# Designing a nanobody against MoaE

Target, the molybdenum cofactor biosynthesis protein MoaE from Actinomycetes: MSVVHTAVSAQPLQPAQAEAEVWSAECGGVVLFCGIVRDHDGGKPVGRLSYTAHPSAEQVLAEVCAEVARKHQVRVWAAHRTGSLEIGDHALVAACASAHRAEAFAACAELIEQIKAQVPIWKEQFYTDGSKDWVGLS

Starting nanobody, numbered sequentially: EVQLVESGGGVVQPGGSLRLSCAASGFTFDNYWDYWYRQAAGIERELIATIAARGYTHYVDSVKGRFTISRDNSENTMYLQMNSLRAEDTGLYYCARLALGDDVRQYWGQGTLVTVSS

Co-folded model of the target and the binder:
Amino acid sequence: MSVVHTAVSAQPLQPAQAEAEVWSAECGGVVLFCGIVRDHDGGKPVGRLSYTAHPSAEQVLAEVCAEVARKHQVRVWAAHRTGSLEIGDHALVAACASAHRAEAFAACAELIEQIKAQVPIWKEQFYTDGSKDWVGLS
Amino acid sequence: EVQLVESGGGVVQPGGSLRLSCAASGFTFDNYWDYWYRQAAGIERELIATIAARGYTHYVDSVKGRFTISRDNSENTMYLQMNSLRAEDTGLYYCARLALGDDVRQYWGQGTLVTVSS
């Protein structure tokens, strides 16, 4: 199958766009994953955060997506957000489409783990108590 | 104090092979990405290969299948094995490390020259 779209984007991500674009007429299953900013991390309330991407991040994301698409024979859509995000914003949107649901679920699960393991994007996380952390993709 | 030192550059015939080394010292962080870049005269520095701390590798299309990045964790040294070298591979080769520590910072070596004779 193929990579439909990959991006590292400062613009808000659109899960509906991912779902619509990843589908094609031969596909009977679509799995969508949304990585969304929560109000807590590690038991601490989160106030805001910012994502930064190394210049290599977009190429690495594209290669990770291509490998998952090839291995699982699925269509892949993925984008990671950069810049300042608030609670409820989408940090990552990924979608996999295939003829049947089993391939789409397996591919999407692996895709998220491989993005987190390989793509050089990190966040600076500001807690409501005034402290902060630098956190890689976990 | 952190340091990256390249070695192994030289002159080689087209179709030949060369192995570059990059010794890393002074780093206390365990979350990082290592890179090889190259720069031909008059051109911007080009990222060509990546290896993450966990060993995942990535390459630009122009070197895929010919170059292999690797790392020896016990010696804190990474390598670039370059096979089937072409004249277009001539340039100054830099190693780099993007480290996540107290700050996020990319560190650079001094560069080692590779010349593929025409």

Every structure and effect described here comes from computational prediction rather than measurement.

## Across the binding loops

What happens to binding with the nanobody changes Y to F at position 56, Y to V at 59, L to Y at 98 and V to T at 104?

Prediction: It is greatly reduced. In the parent, Y56 rests against target Q114 and Q118, Y59 makes a backbone hydrogen bond to target Q59, and L98 and V104 both meet target W122. The mutant cannot be placed reliably, so its contacts are unknown.

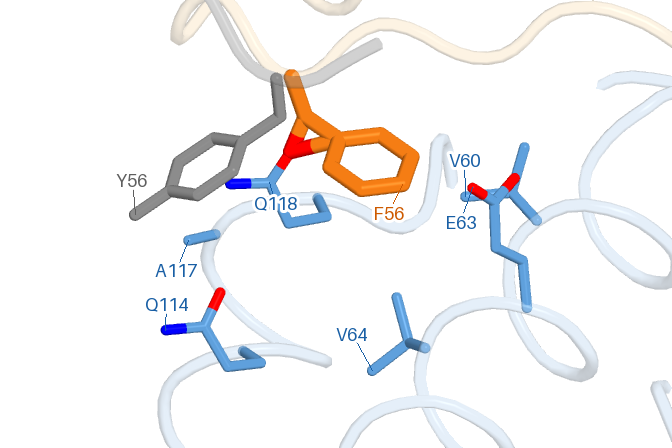
Y to F at position 56 near target Q114 and Q118, with the old side chain gray, the new one orange and target residues blue. The close-ups each come from a single predicted structure, whose polar contacts are dashed; the text counts only contacts that most of the models share.

Would Y to I at position 35, Y to F at 56, Y to R at 59 and L to D at 100 be a gain or a loss?

Prediction: A large loss, with no dependable pose. Isoleucine cannot reproduce the hydrogen bonds from binder Y35 to target H54 and S56, and aspartate puts a charge where leucine met target W122. Either may contribute.

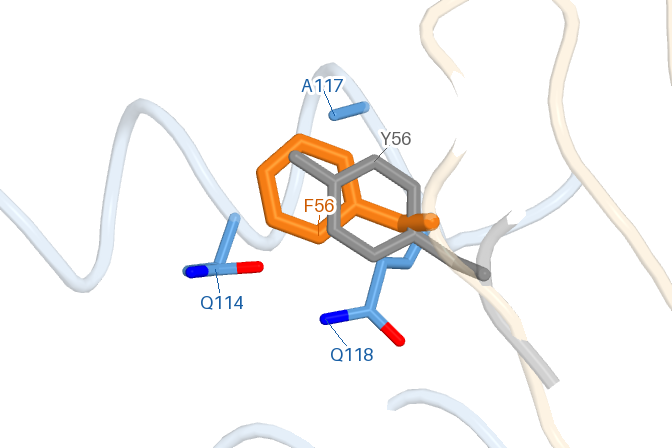
Y to F at position 56, beside target Q114, A117 and Q118.

After L to S at position 98, D to F at 102, V to W at 104 and Q to H at 106, does the nanobody bind more or less avidly?

Prediction: Less avidly, it seems. These CDR3 positions face target H54, W122 and W134 in the parent. The new rings may fit that aromatic patch poorly, but the mutant's placement is too uncertain to tell.

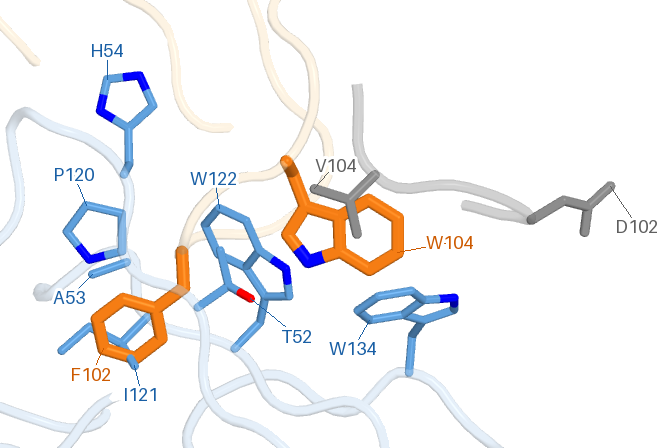
V to W at position 104 and D to F at 102, overlaid on the parent's pose near target W122 and W134.

Is the binder improved by F to S at position 29, Y to H at 56, H to F at 58 and A to D at 99?

Prediction: It appears not; binding worsens sharply. Phenylalanine cannot make the hydrogen bonds that binder H58 forms with target E63 and Q118. With several changes and no clear pose, that is only a possible cause.

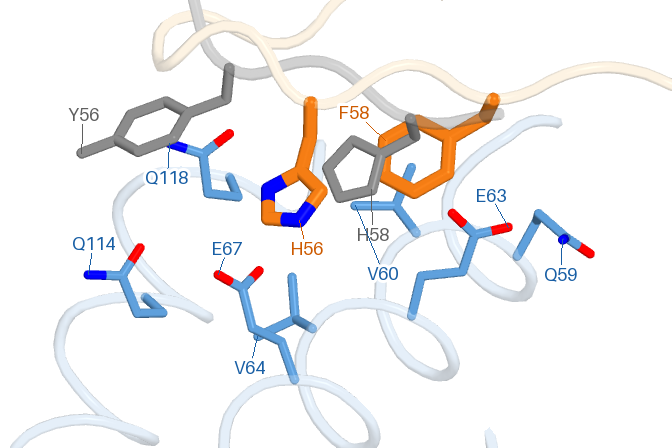
H to F at position 58 and Y to H at 56, near target V60, E63 and Q118.

Would a mutant with D to S at position 102 and V to P at 104 bind better or worse than the parent?

Prediction: Worse. Binder D102 only grazes target W134, while V104 lies against target W122 and W134. The new arrangement is unresolved, so contacts do not explain the decline.

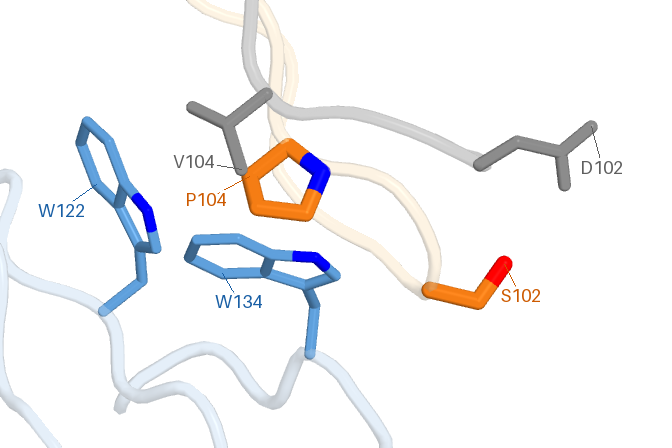
V to P at position 104 and D to S at 102, with target W122 and W134.

Is binding impaired by Y to P at position 59 and L to Y at 100?

Prediction: Yes, impaired. Proline lacks an amide hydrogen and may disturb the backbone bond to target Q59, while tyrosine adds bulk where leucine met target W122. No trustworthy pose is available to check either idea.

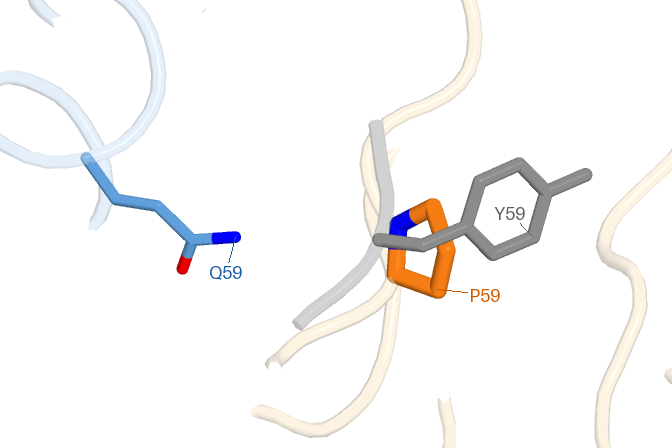
Y to P at position 59, beside target Q59.

What is the consequence for binding of Y to L at position 56 and V to P at 104?

Prediction: Reduced binding. The pair alters contacts at two separate target patches, Q114 with Q118 and W122 with W134. The mutant's placement is uncertain, and neither change can be singled out.

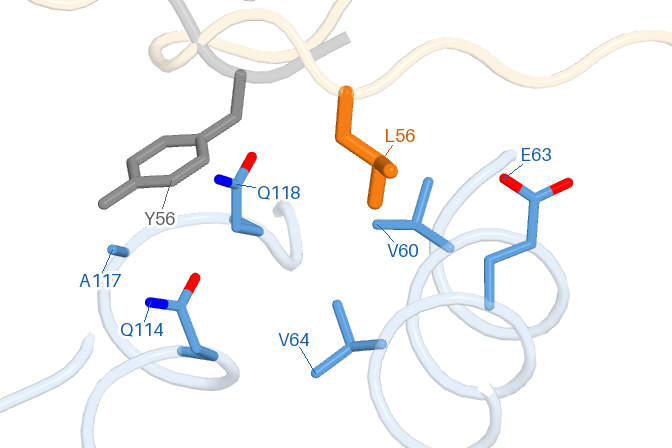
Y to L at position 56, near target E63, V64, Q114 and Q118.

Would Y to K at position 35 and Y to L at 59 be a gain or a loss?

Prediction: A large loss, without a reliable pose. Binder Y35 offers target H54 both a ring and a hydrogen bond, which flexible, charged lysine probably replaces poorly. Position 59 bonds through its backbone, but its change could also matter.

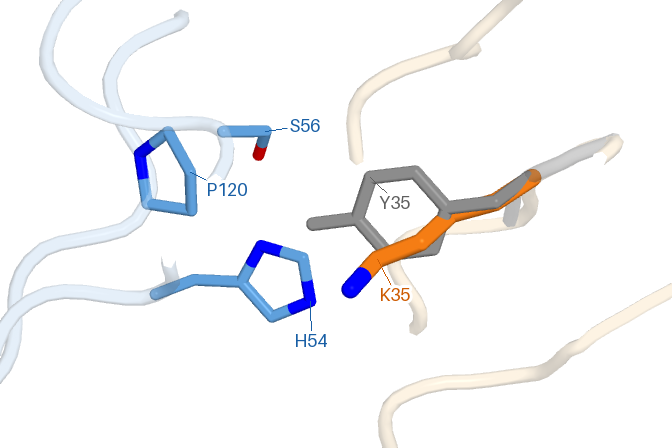
Y to K at position 35, overlaid on the parent's pose near target H54, S56 and P120.

After F to S at position 29, N to D at 31, Y to H at 56 and A to D at 99, is binding more or less avid?

Prediction: Much less avid, it seems. Of these binder residues, only Y56 steadily contacts the target. Losing F29 might loosen CDR1 from within, but the mutant has no settled pose to support an explanation.

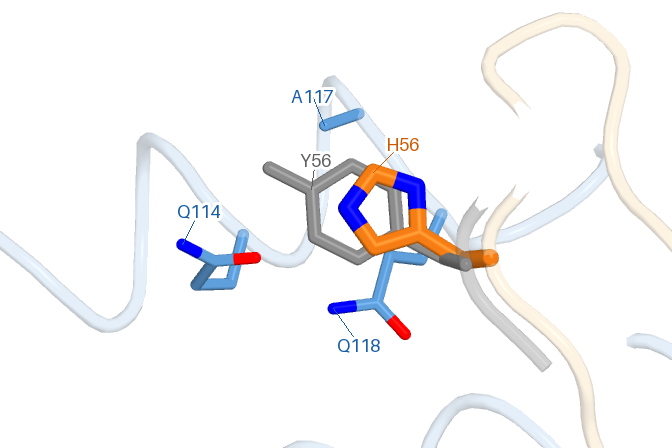
Y to H at position 56, with target Q114, A117 and Q118.

## CDR2, CDR3 and the surfaces they face

Is the binder improved by Y to L at position 56 and H to S at 58?

Prediction: It appears so, by a wide margin. Where tyrosine met target Q114 and Q118, leucine lies along the target helix at E63, V64 and E67. Serine gives up histidine's hydrogen bonds and sits against target Q59 and E63, while binder A52 gains contact with target Q118.

Smaller side chains may let CDR2 settle against the helix. Since L56 also appears in an earlier, weaker mutant, its value may depend on its partners. Both changes carry forward into the new parent.

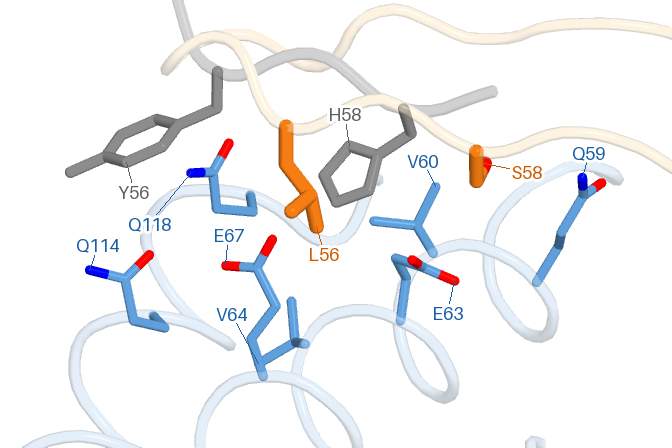
Y to L at position 56 and H to S at 58, with target Q59, E63, V64 and E67.

Would a mutant with S to G at position 58, D to G at 103, V to P at 104 and Q to E at 106 bind the target better or worse than the parent?

Prediction: Better than the parent. Proline keeps the contacts with target W122 and W134, and glutamate adds packing to the hydrogen bond with target H54. Both glycines only brush the target, but new hydrogen bonds join binder T50 to target Q59 and the L56 backbone to target Q118.

Proline's ring plausibly suits the flat tryptophans, although earlier mutants containing P104 fare worse. All four changes carry forward, with no individual credit.

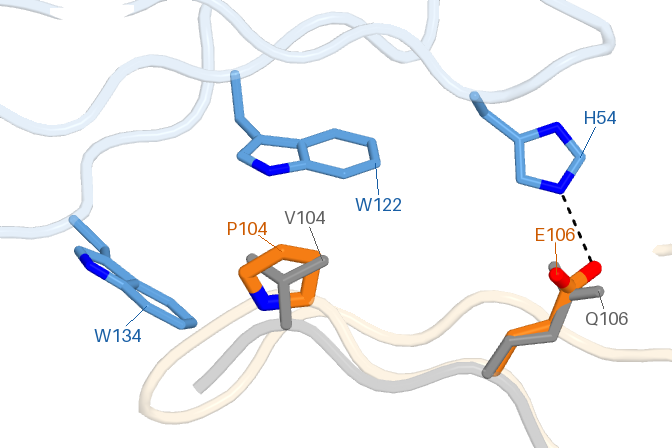
V to P at position 104 and Q to E at 106, with target H54, W122 and W134.

Is binding impaired by T to N at position 57 and G to H at 58?

Prediction: Yes, severely. Both parent residues lightly touch target E63, and the mutant has no dependable placement. Histidine may no longer fit now that CDR2 meets the helix differently, though the asparagine could also be responsible.

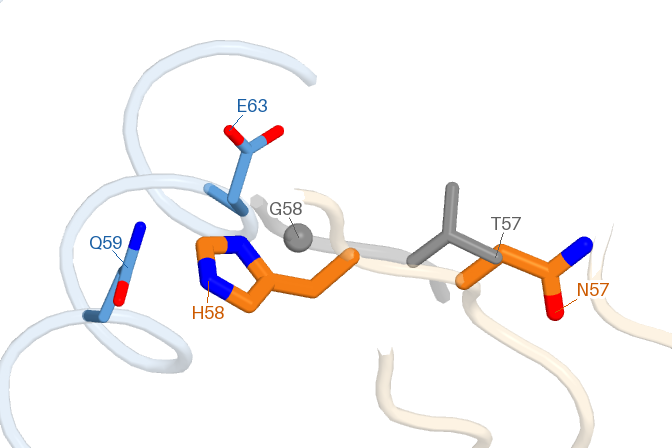
G to H at position 58 and T to N at 57, near target Q59 and E63.

What happens to binding with T to N at position 50, R to N at 54, G to T at 58 and L to S at 98?

Prediction: It is greatly reduced. Position 50 loses its hydrogen bond to target Q59, position 54 trades a backbone bond to target Q118 for a bond to Q114, and position 98 leaves target H54. Binder Y35 also loses its bonds to target H54 and S56. New contacts, including those of T58 with the target helix, apparently do not compensate.

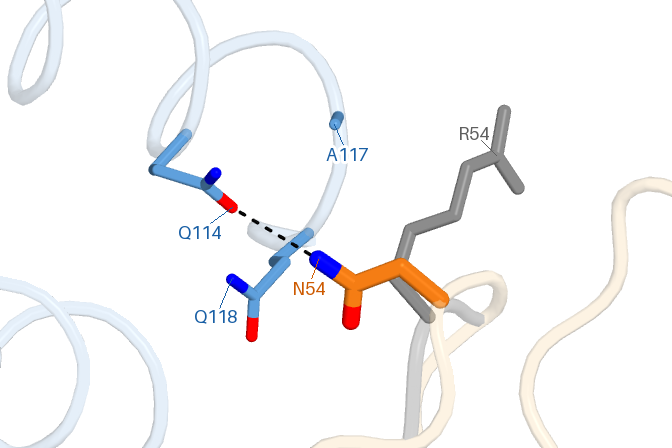
R to N at position 54, with target Q114, A117 and Q118.

Would Y to P at position 35, L to V at 56, G to I at 58 and Y to F at 59 be a gain or a loss?

Prediction: A large loss. Valine preserves leucine's contacts, and isoleucine adds packing against target Q59, V60 and E63. Proline, however, only skims target H54 and drops the bonds to H54 and S56. That is a plausible cause, though binder positions 50 and 59 also lose their bonds to target Q59.

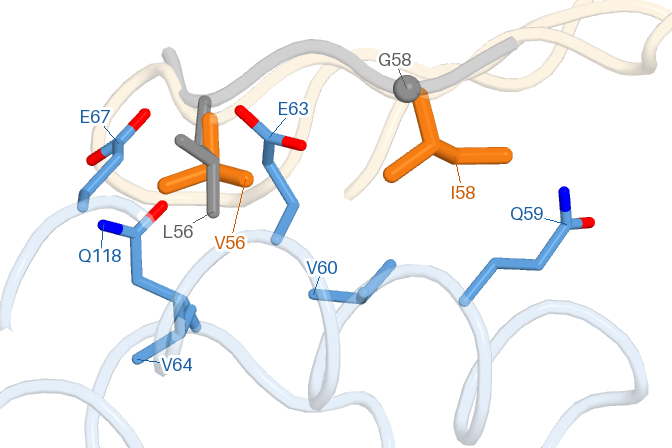
L to V at position 56 and G to I at 58, near target Q59, V60, E63 and V64.

After G to S at position 55 and P to K at 104, does the nanobody bind more or less avidly?

Prediction: Far less avidly, it seems. Lysine replaces a compact ring against target W122 and W134 with a long, charged chain. Serine might also strain the CDR2 turn near target Q118. Without a clear pose, both reasons are tentative.

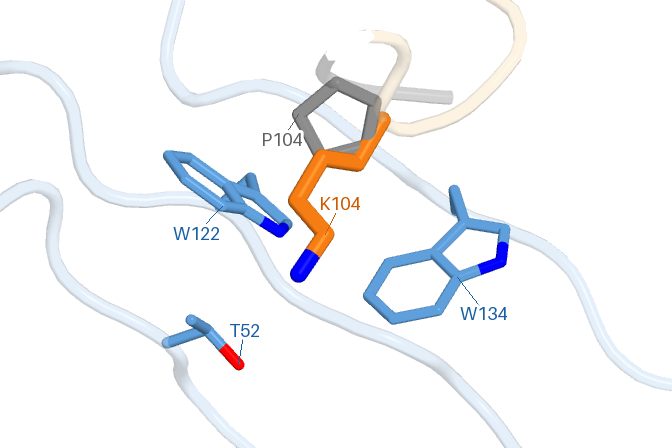
P to K at position 104, with target T52, W122 and W134.

## CDR1 and CDR2 along the target helices

Is the binder improved by N to K at position 31 and G to V at 58?

Prediction: It appears so. Position 31, previously without a steady contact, now hydrogen bonds to the backbone of target K116. Valine nestles against target Q59, V60 and E63, where glycine offered little surface. Together these gains seem to outweigh lost hydrogen bonds to target Q59 and Q118.

Threonine and isoleucine at 58 reach the same residues in weaker mutants, so that packing alone guarantees nothing. Both changes join the parent.

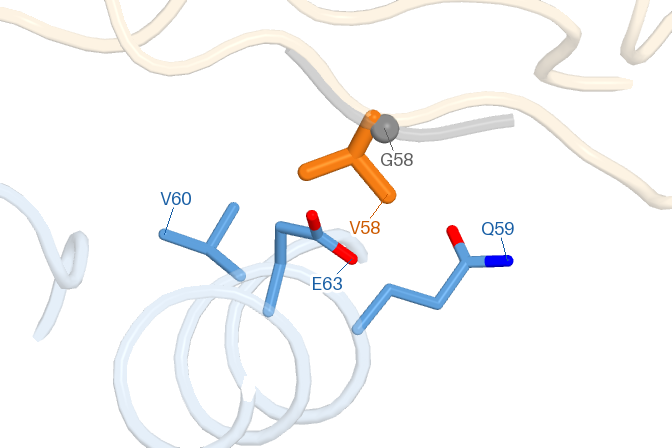
G to V at position 58, with target Q59, V60 and E63.

Would a mutant with K to Q at position 31 and A to H at 52 bind better or worse than the parent?

Prediction: Worse. Both new side chains bond to the backbone of target A117, but the bond to target K116 disappears and binder R54 loses its hold on target A117 and Q118. The bulkier histidine may be displacing that arginine.

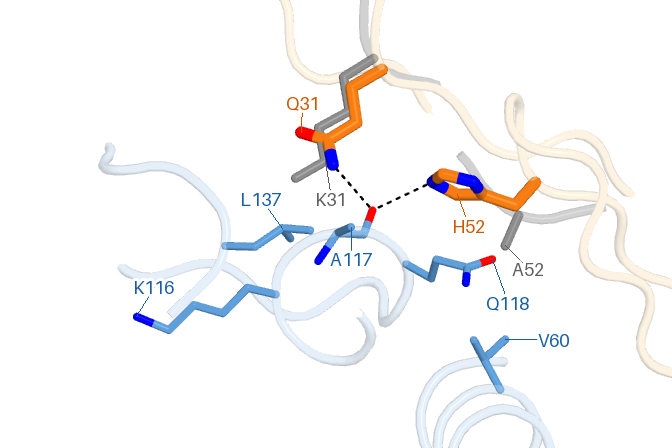
K to Q at position 31 and A to H at 52, near target K116, A117, Q118 and L137.

Is binding impaired by R to L at position 54 and L to F at 56?

Prediction: Yes, impaired. Binder L54 still touches target A117 but loses both the packing and the backbone bond with target Q118. Phenylalanine keeps the contacts of position 56 and adds target Q118, so the loss may lie at 54, although the changes are not separated.

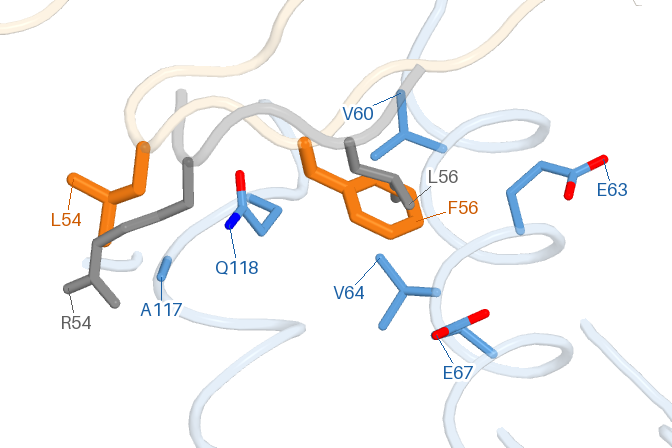
L to F at position 56 and R to L at 54, with target E63, V64, E67, A117 and Q118.

## The whole interface

The best design is the parent formed by adding K31 and V58. It also carries L56, G103, P104 and E106, and is predicted to bind far better than the starting nanobody.

Final sequence: EVQLVESGGGVVQPGGSLRLSCAASGFTFDKYWDYWYRQAAGIERELIATIAARGLTVYVDSVKGRFTISRDNSENTMYLQMNSLRAEDTGLYYCARLALGDGPREYWGQGTLVTVSS

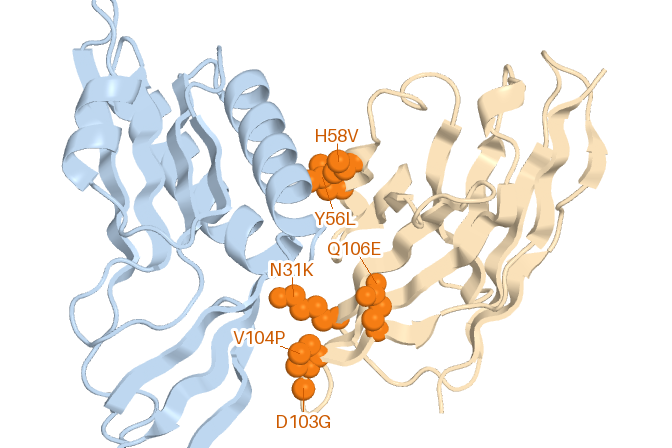
The final complex, with the target pale blue, the binder pale orange and side chains that differ from the start as orange spheres.

Along the target helix from Q59 to E67, the predictions favor modest aliphatic side chains, leucine at binder position 56 and valine at 58, over the original rings. Beside target K116 to Q118, they favor hydrogen bonds involving backbone atoms, made by binder K31, W33 and R54, with a small alanine at 52. The ring of W33 also covers target V119 and P120.

Around target H54, the favored arrangement has binder Y35 supplying a ring and hydrogen bonds, L98 nonpolar packing and E106 a polar partner. Target W122 and W134 take a compact, nonpolar residue at 104, here proline.

The predictions disfavor combinations that replace Y35 or R54, return histidine to 58 beside L56, or put a bulky or charged residue at 104. Because every mutant carries several changes, these preferences are inferences that may depend on the surrounding sequence.